Side-chain replacements in a nanobody against a Sphingomonadales peptidase-domain protein

The target is a peptidase S24/S26A/S26B/S26C domain-containing protein from Sphingomonadales: MGTLKLFRPTPKAVTPELTLHDVPFELASHEVPFFLCDTPAGFPSPAQDDMQEPIDLGAWLVEHPAASYIMRVDGQSMSGAGINDGDLIVVNRAKKPRAGAIVVALVHGDRTLKRLRFVDGRHWLVPEAEGFADILVDEHVEIWGVVVGVARKMA

The starting binder is a 118-residue nanobody: QWQLVESGGGLVQAGGSLRLSCTASGFIDDANKEGWYRQTAGNEREWVAFIEDDSSTEYADSVKGRFTISRDNAKNTVYLQMNSLKPEDTAVYYCATKSFEGGYRESWGQGTPVTVSS

Predicted structure:
């Protein structure tokens, strides 16, 4: 009946750097304890004044869930900006891209993750790692969304 | 597509001033930047100034301190106040808009010639 709008990763593109995951229509809420340490030498204590209102990390990171998508980074082009292979990124598709933003772009239909720069009247998609080329923004480029968050599991 | 119409160009003596206007005669939606370029014969267009949708401004080094870009949203008009003009400022001045919504797009006016005589 209806067609699902399903983005699936494709391994055959010329260096696809991103995997798009389906975004469910419902989002769970998970609040956890939130502690602040008043000094660098102090440790937070659940029984002390360090306890803050509980935080839902997902809601904190994803301020506009109706406009946002989670994508997995597959590649190294933004490692100099602290976005590593395997990270999850939060992408807001309603946010206007500005110079300095990290964006998900389509270049001749291929997805890439780059920083948007404005130099001498022209926009560029610039990697934050060596070994990747700058891309002039022209009619073959679409800015799909603005990266507004990064999440990484350490364990 | 936006239609952009420039006005205010002409002949002026060095040290003089001109104010260029750029009026959108349709709707401007999703524009990220509005601004000015200039071009001399045989050369690529050179960026002059931009104003962002948040009203922050940027200028080419060659015009900083002499040119001021501004916008009147009620009139859909962007202005370029050009002071302390030099013969090197002689060019055709183009208004441009740039948008990233739905693919990258540029819109350009027809150009208004500016001549600065010594």
């Amino acid at each position: 009946m209806g067609t699902l709008k399903l983005f699936r990763p494709t391994p055959k593109a010329v260096t696809p750097e991103l995997t798009l995951h389906d975004v469910p229509f419902e989002l769970a809420s998970h609040e956890v304890p939130f502690f602040l340490c008043d000094t660098p030498a102090g440790f937070p204590s659940p029984a002390q004044d360090d306890m803050q209102e509980p935080i839902d990390l997902g809601a904190w990171l994803v301020e506009h869930p109706a406009a946002s998508y989670i994508m997995r980074v597959d590649g190294q082009s933004m490692s100099g900006a602290g976005i590593n292979d395997g990270d999850l990124i939060v992408v807001n598709r309603a946010k206007k891209p500005r110079a300095g933003a990290i964006v998900v772009a389509l270049v001749h239909g291929d997805r890439t993750l780059k920083r948007l720069r404005f130099v001498d009247g022209r926009h560029w998609l610039v990697p934050e790692a060596e070994g990747f080329a700058d891309i002039l923004v022209d009619e073959h480029v679409e800015i799909w969304g603005v990266v507004v968050g990064v999440a990484r599991k350490m364990a | 597509q936006w239609q952009l119409v420039e006005s205010g160009g002409g002949l002026v003596q060095a040290g003089g001033s001109l104010r260029l206007s750029c009026t959108a005669s349709g709707f401007i939606d999703d524009a990220n930047k509005e601004g000015w370029y200039r071009q001399t014969a045989g050369n690529e267009r050179e960026w002059v100034a931009f104003i962002e949708d948040d009203s922050s401004t940027e200028y080419a080094d060659s015009v900083k301190g002499r040119f001021t870009i501004s916008r009147d949203n009620a009139k859909n008009t962007v202005y370029l106040q050009m002071n302390s003009l030099k013969p090197e400022d002689t060019a055709v001045y183009y208004c441009a808009t740039k948008s990233f919504e739905g693919g990258y797009r540029e819109s350009w006016g027809q150009g208004t010639p500016v001549t600065v005589s010594s």

The site comprises the target loop from Lys96 to Ala99 and strand and loop residues around Phe118 to His123 and Val137 to Ile143. The binder's CDR1 and CDR2 loops face the basic Lys96 and Arg98, its framework lies against the region around Gly121, and its CDR3 loop reaches the strand containing Val141. Each chain is numbered sequentially, without an antibody numbering scheme. All structures and binding effects here are computed predictions, not experimental findings.

Each trial modifies the parent sequence, meaning the best design so far.

If F50L were made, binding would probably improve. Binder Phe50, in CDR2, rests against target Phe118, and the smaller leucine preserves that hydrophobic contact. Binder Lys33 leaves target Phe118 and His123 to hydrogen-bond with the Pro97 backbone, while binder Glu52 loses its salt bridge to target Arg98. The gain may come from this rearrangement, and F50L is carried forward.

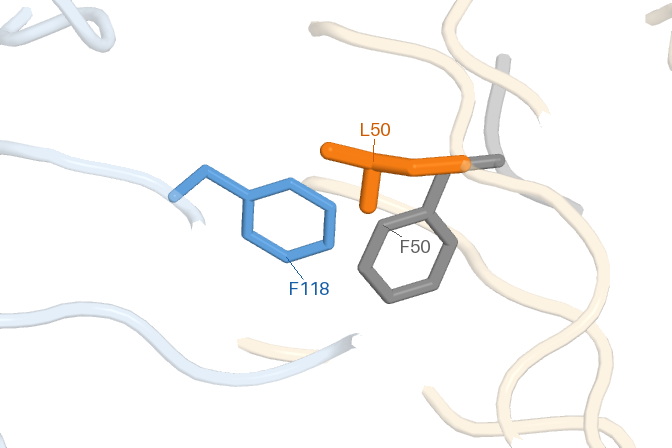
F50L beside target Phe118, with the old side chain gray, the new one orange and target residues blue. These views use one predicted model apiece and draw its polar contacts as dashes; a bond that most other predictions lack is treated as absent in the text.

Computed against the parent sequence, E106K is strongly negative for binding. Binder Glu106, in CDR3, has no lasting contact with the target, yet reversing its charge leaves the nanobody without a reliable placement. The contacts do not explain this result, and Glu106 stays.

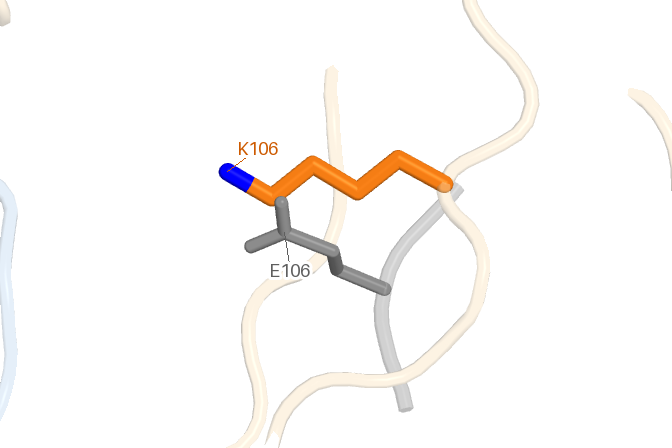
E106K laid onto the earlier design's pose, with no target residue close enough to draw.

Consider D53Q/G102R, which is predicted to worsen binding greatly. Binder Asp53 forms salt bridges with target Lys96 and Arg98, which neutral glutamine cannot do, and binder Asp54 also stops packing against Arg98. In CDR3, Gly102 grazes target Glu142 and Ile143, whereas arginine finds no steady partner. Lost charge pairing is a plausible cause, although the replacements cannot be judged separately. Neither is kept.

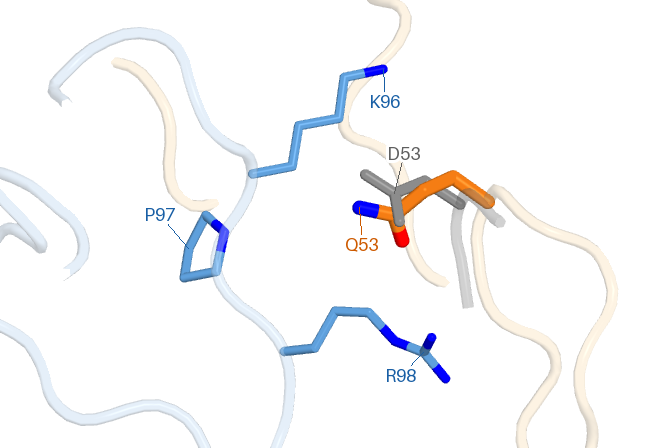
D53Q beside target Lys96, Pro97 and Arg98.

Relative to the parent sequence, F100W greatly weakens the modelled association. Binder Phe100, in CDR3, nestles among target Pro97, Leu116, His123 and Ile143. With tryptophan no dependable complex emerges, perhaps because the larger ring fits this mostly nonpolar patch poorly. Phe100 is retained.

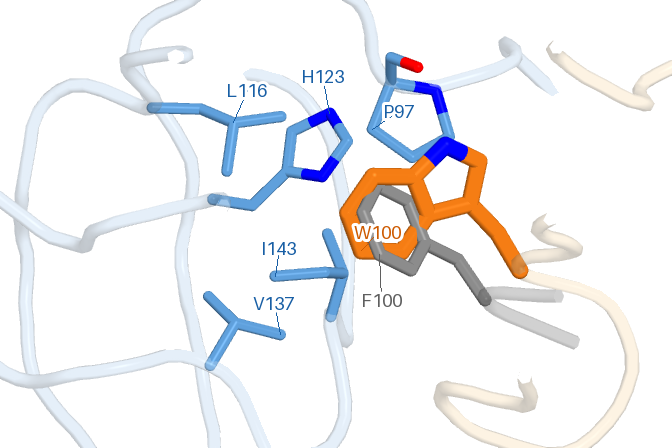
F100W among target Pro97, Leu116, His123, Val137 and Ile143.

In the Y104G variant, predicted recognition of the target is far poorer. Binder Tyr104 lies against target Val137 and Asp138 and shares a backbone hydrogen bond with Val141, whereas the variant's position is uncertain. Glycine removes the ring and probably loosens the backbone that makes this bond, so the parent sequence stands.

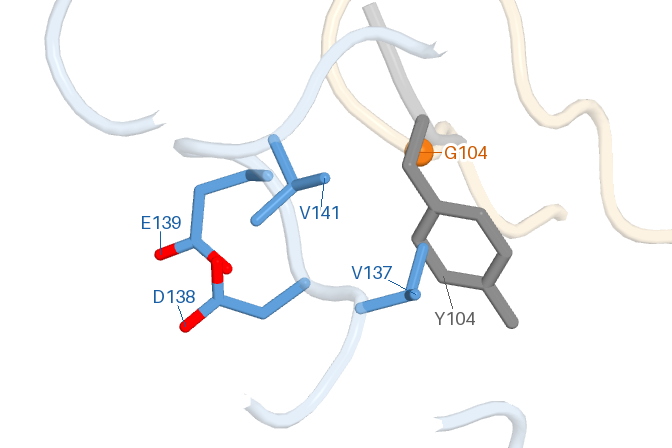
Y104G beside target Val137, Asp138, Glu139 and Val141.

If A31G/L50F were made, binding would probably improve. The restored binder Phe50 touches target His123 as well as Phe118, and binder Glu52 now leans on target Arg98. Position 31, in CDR1, only brushes target Lys96 as either alanine or glycine. Both replacements are carried forward. The result differs from the starting design only by A31G, so glycine accounts for the advance over that design, possibly by freeing the loop's backbone.

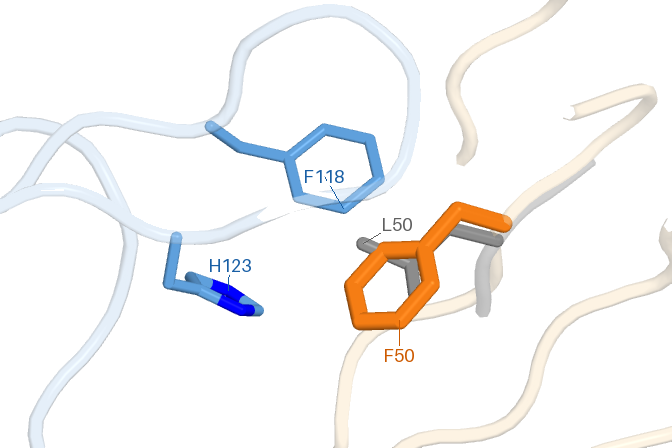
L50F beside target Phe118 and His123.

The computed effect of G102H/G103R on binding is strongly negative. These two CDR3 glycines skim the target strand from Val141 to Ile143, and the variant has no well-defined binding geometry. Two bulky side chains may crowd the strand or distort the loop, though either could be responsible. Both are discarded.

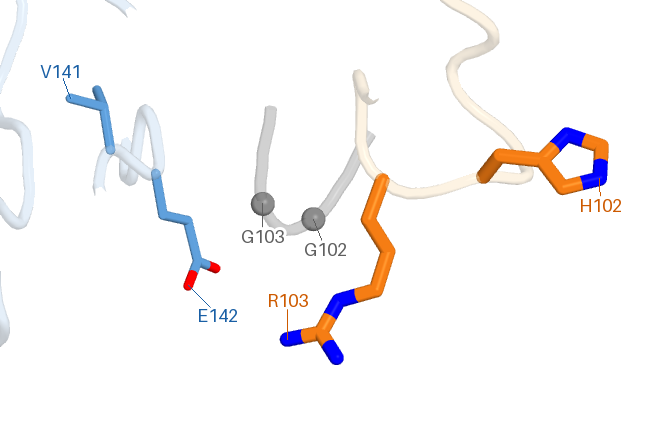
G102H/G103R laid onto the earlier design's pose, near target Val141 and Glu142.

Consider F100W again, now alongside Gly31, where it is expected to worsen binding sharply. Here tryptophan keeps the phenylalanine's target partners and adds Val137. New hydrogen bonds appear elsewhere, but binder Lys33 comes close to the likewise positive target Arg98, and binder Asp53 loses its packing against target Lys96. The larger ring may unsettle its surroundings, so added contacts need not mean a better fit. It is not adopted.

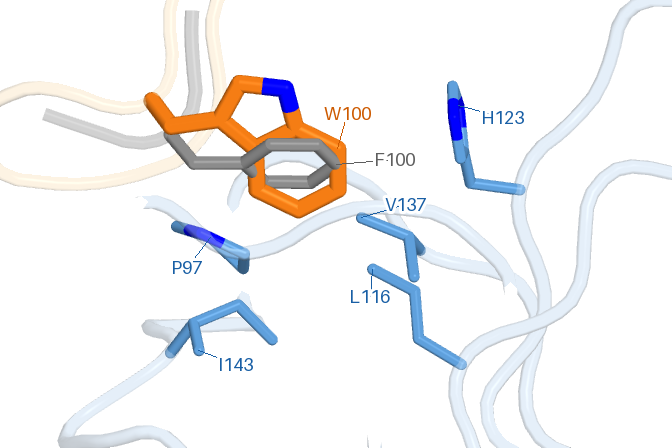
F100W with target Pro97, Leu116, His123, Val137 and Ile143.

Relative to the parent sequence, D30S/G102R greatly weakens the predicted association. Binder Asp30, in CDR1, forms a salt bridge with target Lys96, which serine scarcely reaches. Binder Arg102 again makes no stable contact. Either the lost charge or the lost glycine could be at fault, and the pair is dropped.

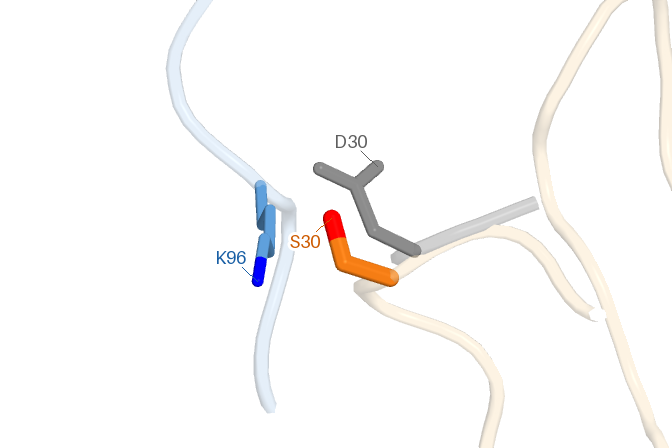
D30S beside target Lys96.

In the D54Y/K98Y variant, predicted recognition is about equal to that of the parent sequence. Binder Tyr54 forfeits the aspartate's packing and salt bridge with target Arg98. In CDR3, Tyr98 trades the lysine's hydrogen bond to the target Gly121 backbone for packing against Phe118 and His123. Binder Phe100 also gains target Val137, while binder Asp53 stops packing against target Lys96. Gains and losses may cancel, and neither replacement is kept.

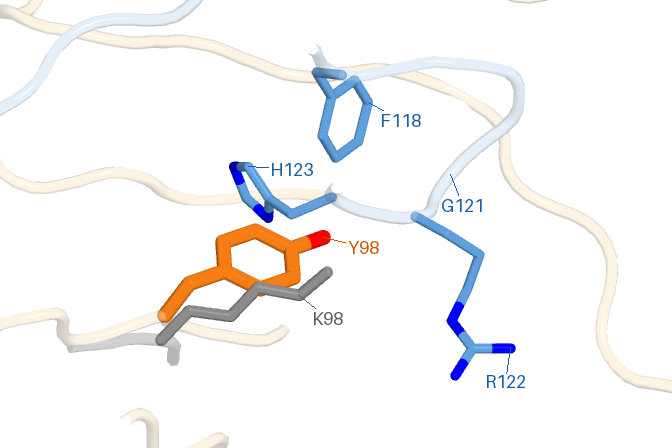
K98Y beside target Phe118, Gly121, Arg122 and His123.

If E101R were made, binding would probably be little changed. Neither glutamate nor arginine at this CDR3 position engages the target steadily, which may explain why charge reversal is tolerated in this parent sequence. Glu101 remains.

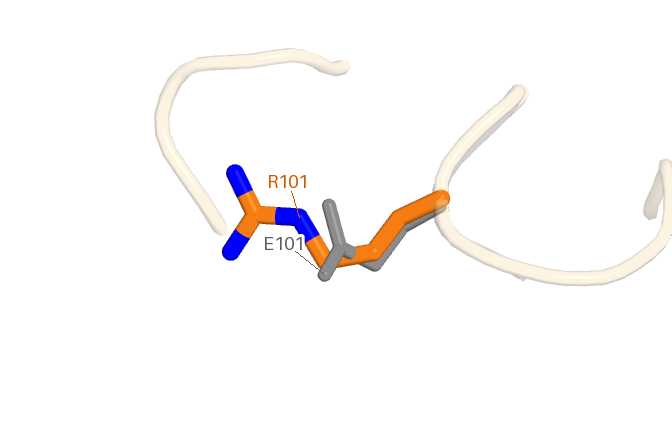
E101R, with no target residue close enough to draw.

Computed against the parent sequence, D30P/K98N is strongly negative for binding. Binder Pro30 exchanges the salt bridge to target Lys96 for a backbone hydrogen bond. The short binder Asn98 loses the bond to target Gly121 and only grazes His123, offering little of the packing that tyrosine supplies. Binder Lys33, Phe50 and Glu52 also alter their contacts. Either replacement could drive the decline, and both are rejected.

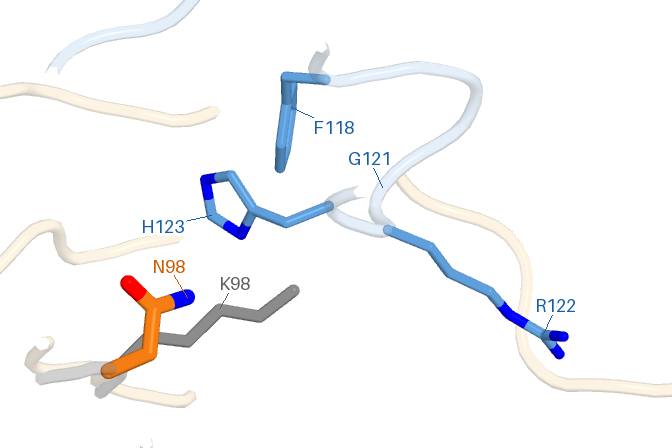
K98N beside target Phe118, Gly121, Arg122 and His123.

Consider G103P, which is predicted to improve binding. Binder Gly103 makes only glancing contact with target Val141 and Glu142, whereas the proline ring settles against Glu142. Proline also restricts the backbone and may hold neighboring Tyr104 ready to pair with the target strand. G103P joins the parent sequence.

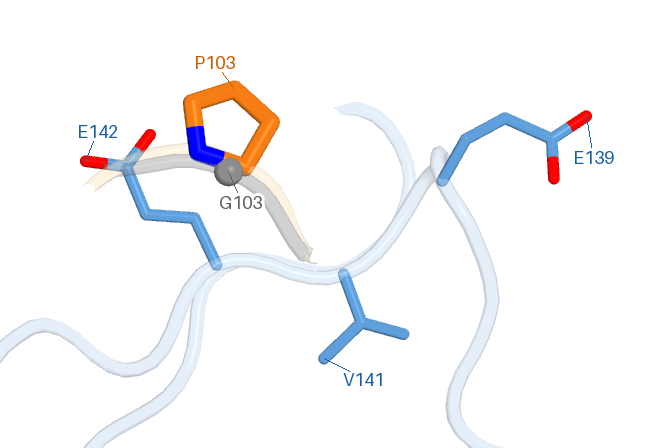
G103P beside target Glu139, Val141 and Glu142.

Relative to the parent sequence, G31Q leaves the modelled association about the same. Glutamine loses the faint contact of binder Gly31 with target Lys96. A salt bridge from binder Glu101 to Lys96, present in this parent sequence, also disappears, suggesting that it contributes little. Gly31 is retained.

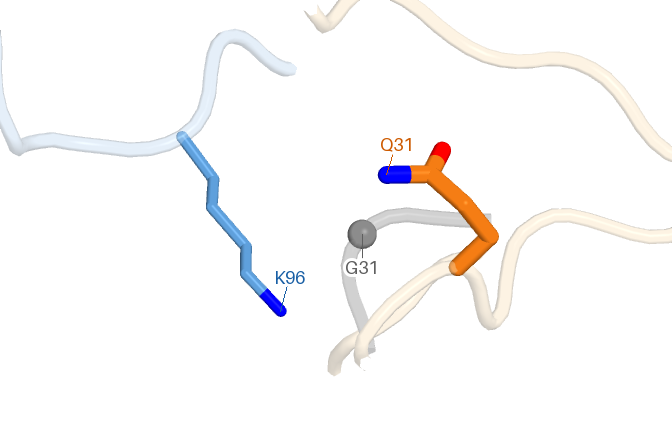
G31Q beside target Lys96.

In the F100H variant, predicted recognition is far poorer. Binder Phe100 here contacts target Pro97, His123 and Ile143, but with histidine the nanobody cannot be placed with confidence. The smaller, more polar ring probably covers this patch less well, and the replacement is discarded.

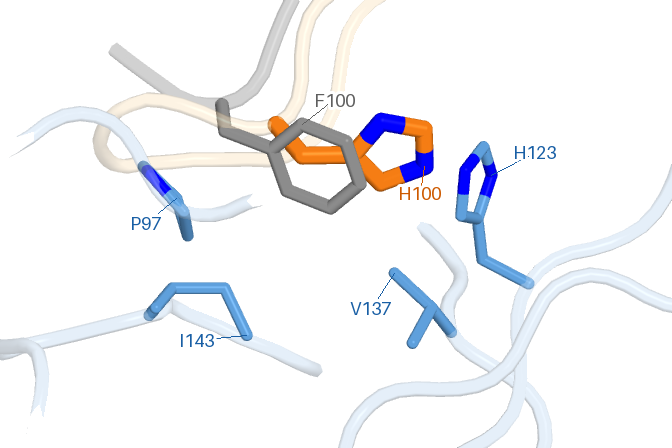
F100H among target Pro97, His123, Val137 and Ile143.

If G102R/Y104G were made, binding would probably be severely compromised. Binder Gly102 skims target Val141 and Glu142, and binder Tyr104 rests on target Val137 and Asp138, but the variant yields no reliable complex. Y104G is damaging alone in an earlier parent sequence, so the arginine's share is unclear. Neither is adopted.

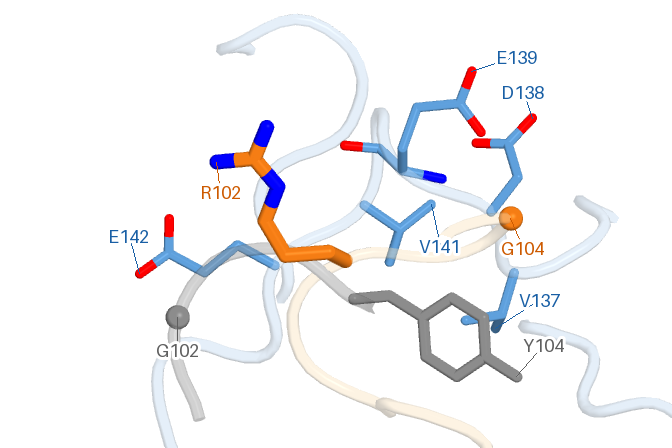
G102R/Y104G laid onto the earlier design's pose, near target Val137, Asp138, Glu139, Val141 and Glu142.

The best design carries A31G/G103P and is predicted to bind far better than the start, with a confidently modelled interface: QWQLVESGGGLVQAGGSLRLSCTASGFIDDGNKEGWYRQTAGNEREWVAFIEDDSSTEYADSVKGRFTISRDNAKNTVYLQMNSLKPEDTAVYYCATKSFEGPYRESWGQGTPVTVSS

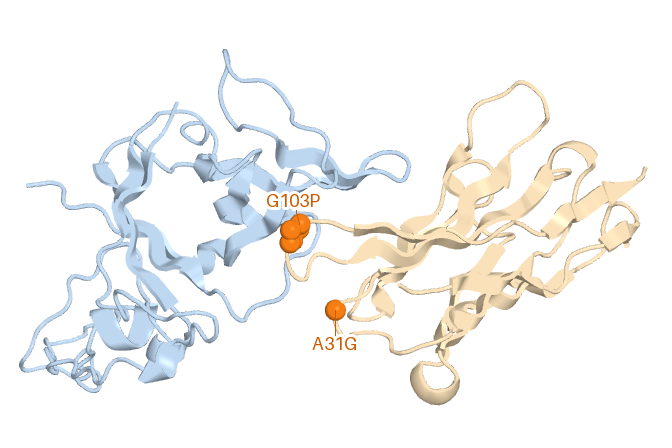
The final complex, with the target pale blue, the binder pale orange and side chains that differ from the start as orange spheres.

The predictions favor a binder whose CDR3 presents phenylalanine at 100 to target Pro97, His123 and Ile143, proline at 103 to target Glu142, and tyrosine at 104 to target Val137 and Asp138, with a backbone bond to Val141. Binder Trp47 and a hydrophobic residue at 50 cover target Phe118, while binder Tyr37 and Lys98 hydrogen-bond to the target Gly121 backbone. Acidic binder residues at 30 and 52 to 54 complement target Lys96 and Arg98, although their individual contributions are untested. At binder position 31, glycine is preferred to alanine, and glutamine does about as well as glycine.

The predictions disfavor tryptophan or histidine at binder position 100, glycine at 104 and lysine at 106. Replacing Asp30, Asp53 or Gly102, or introducing Asn98 or Arg103, also appears risky, though that evidence comes only from paired replacements.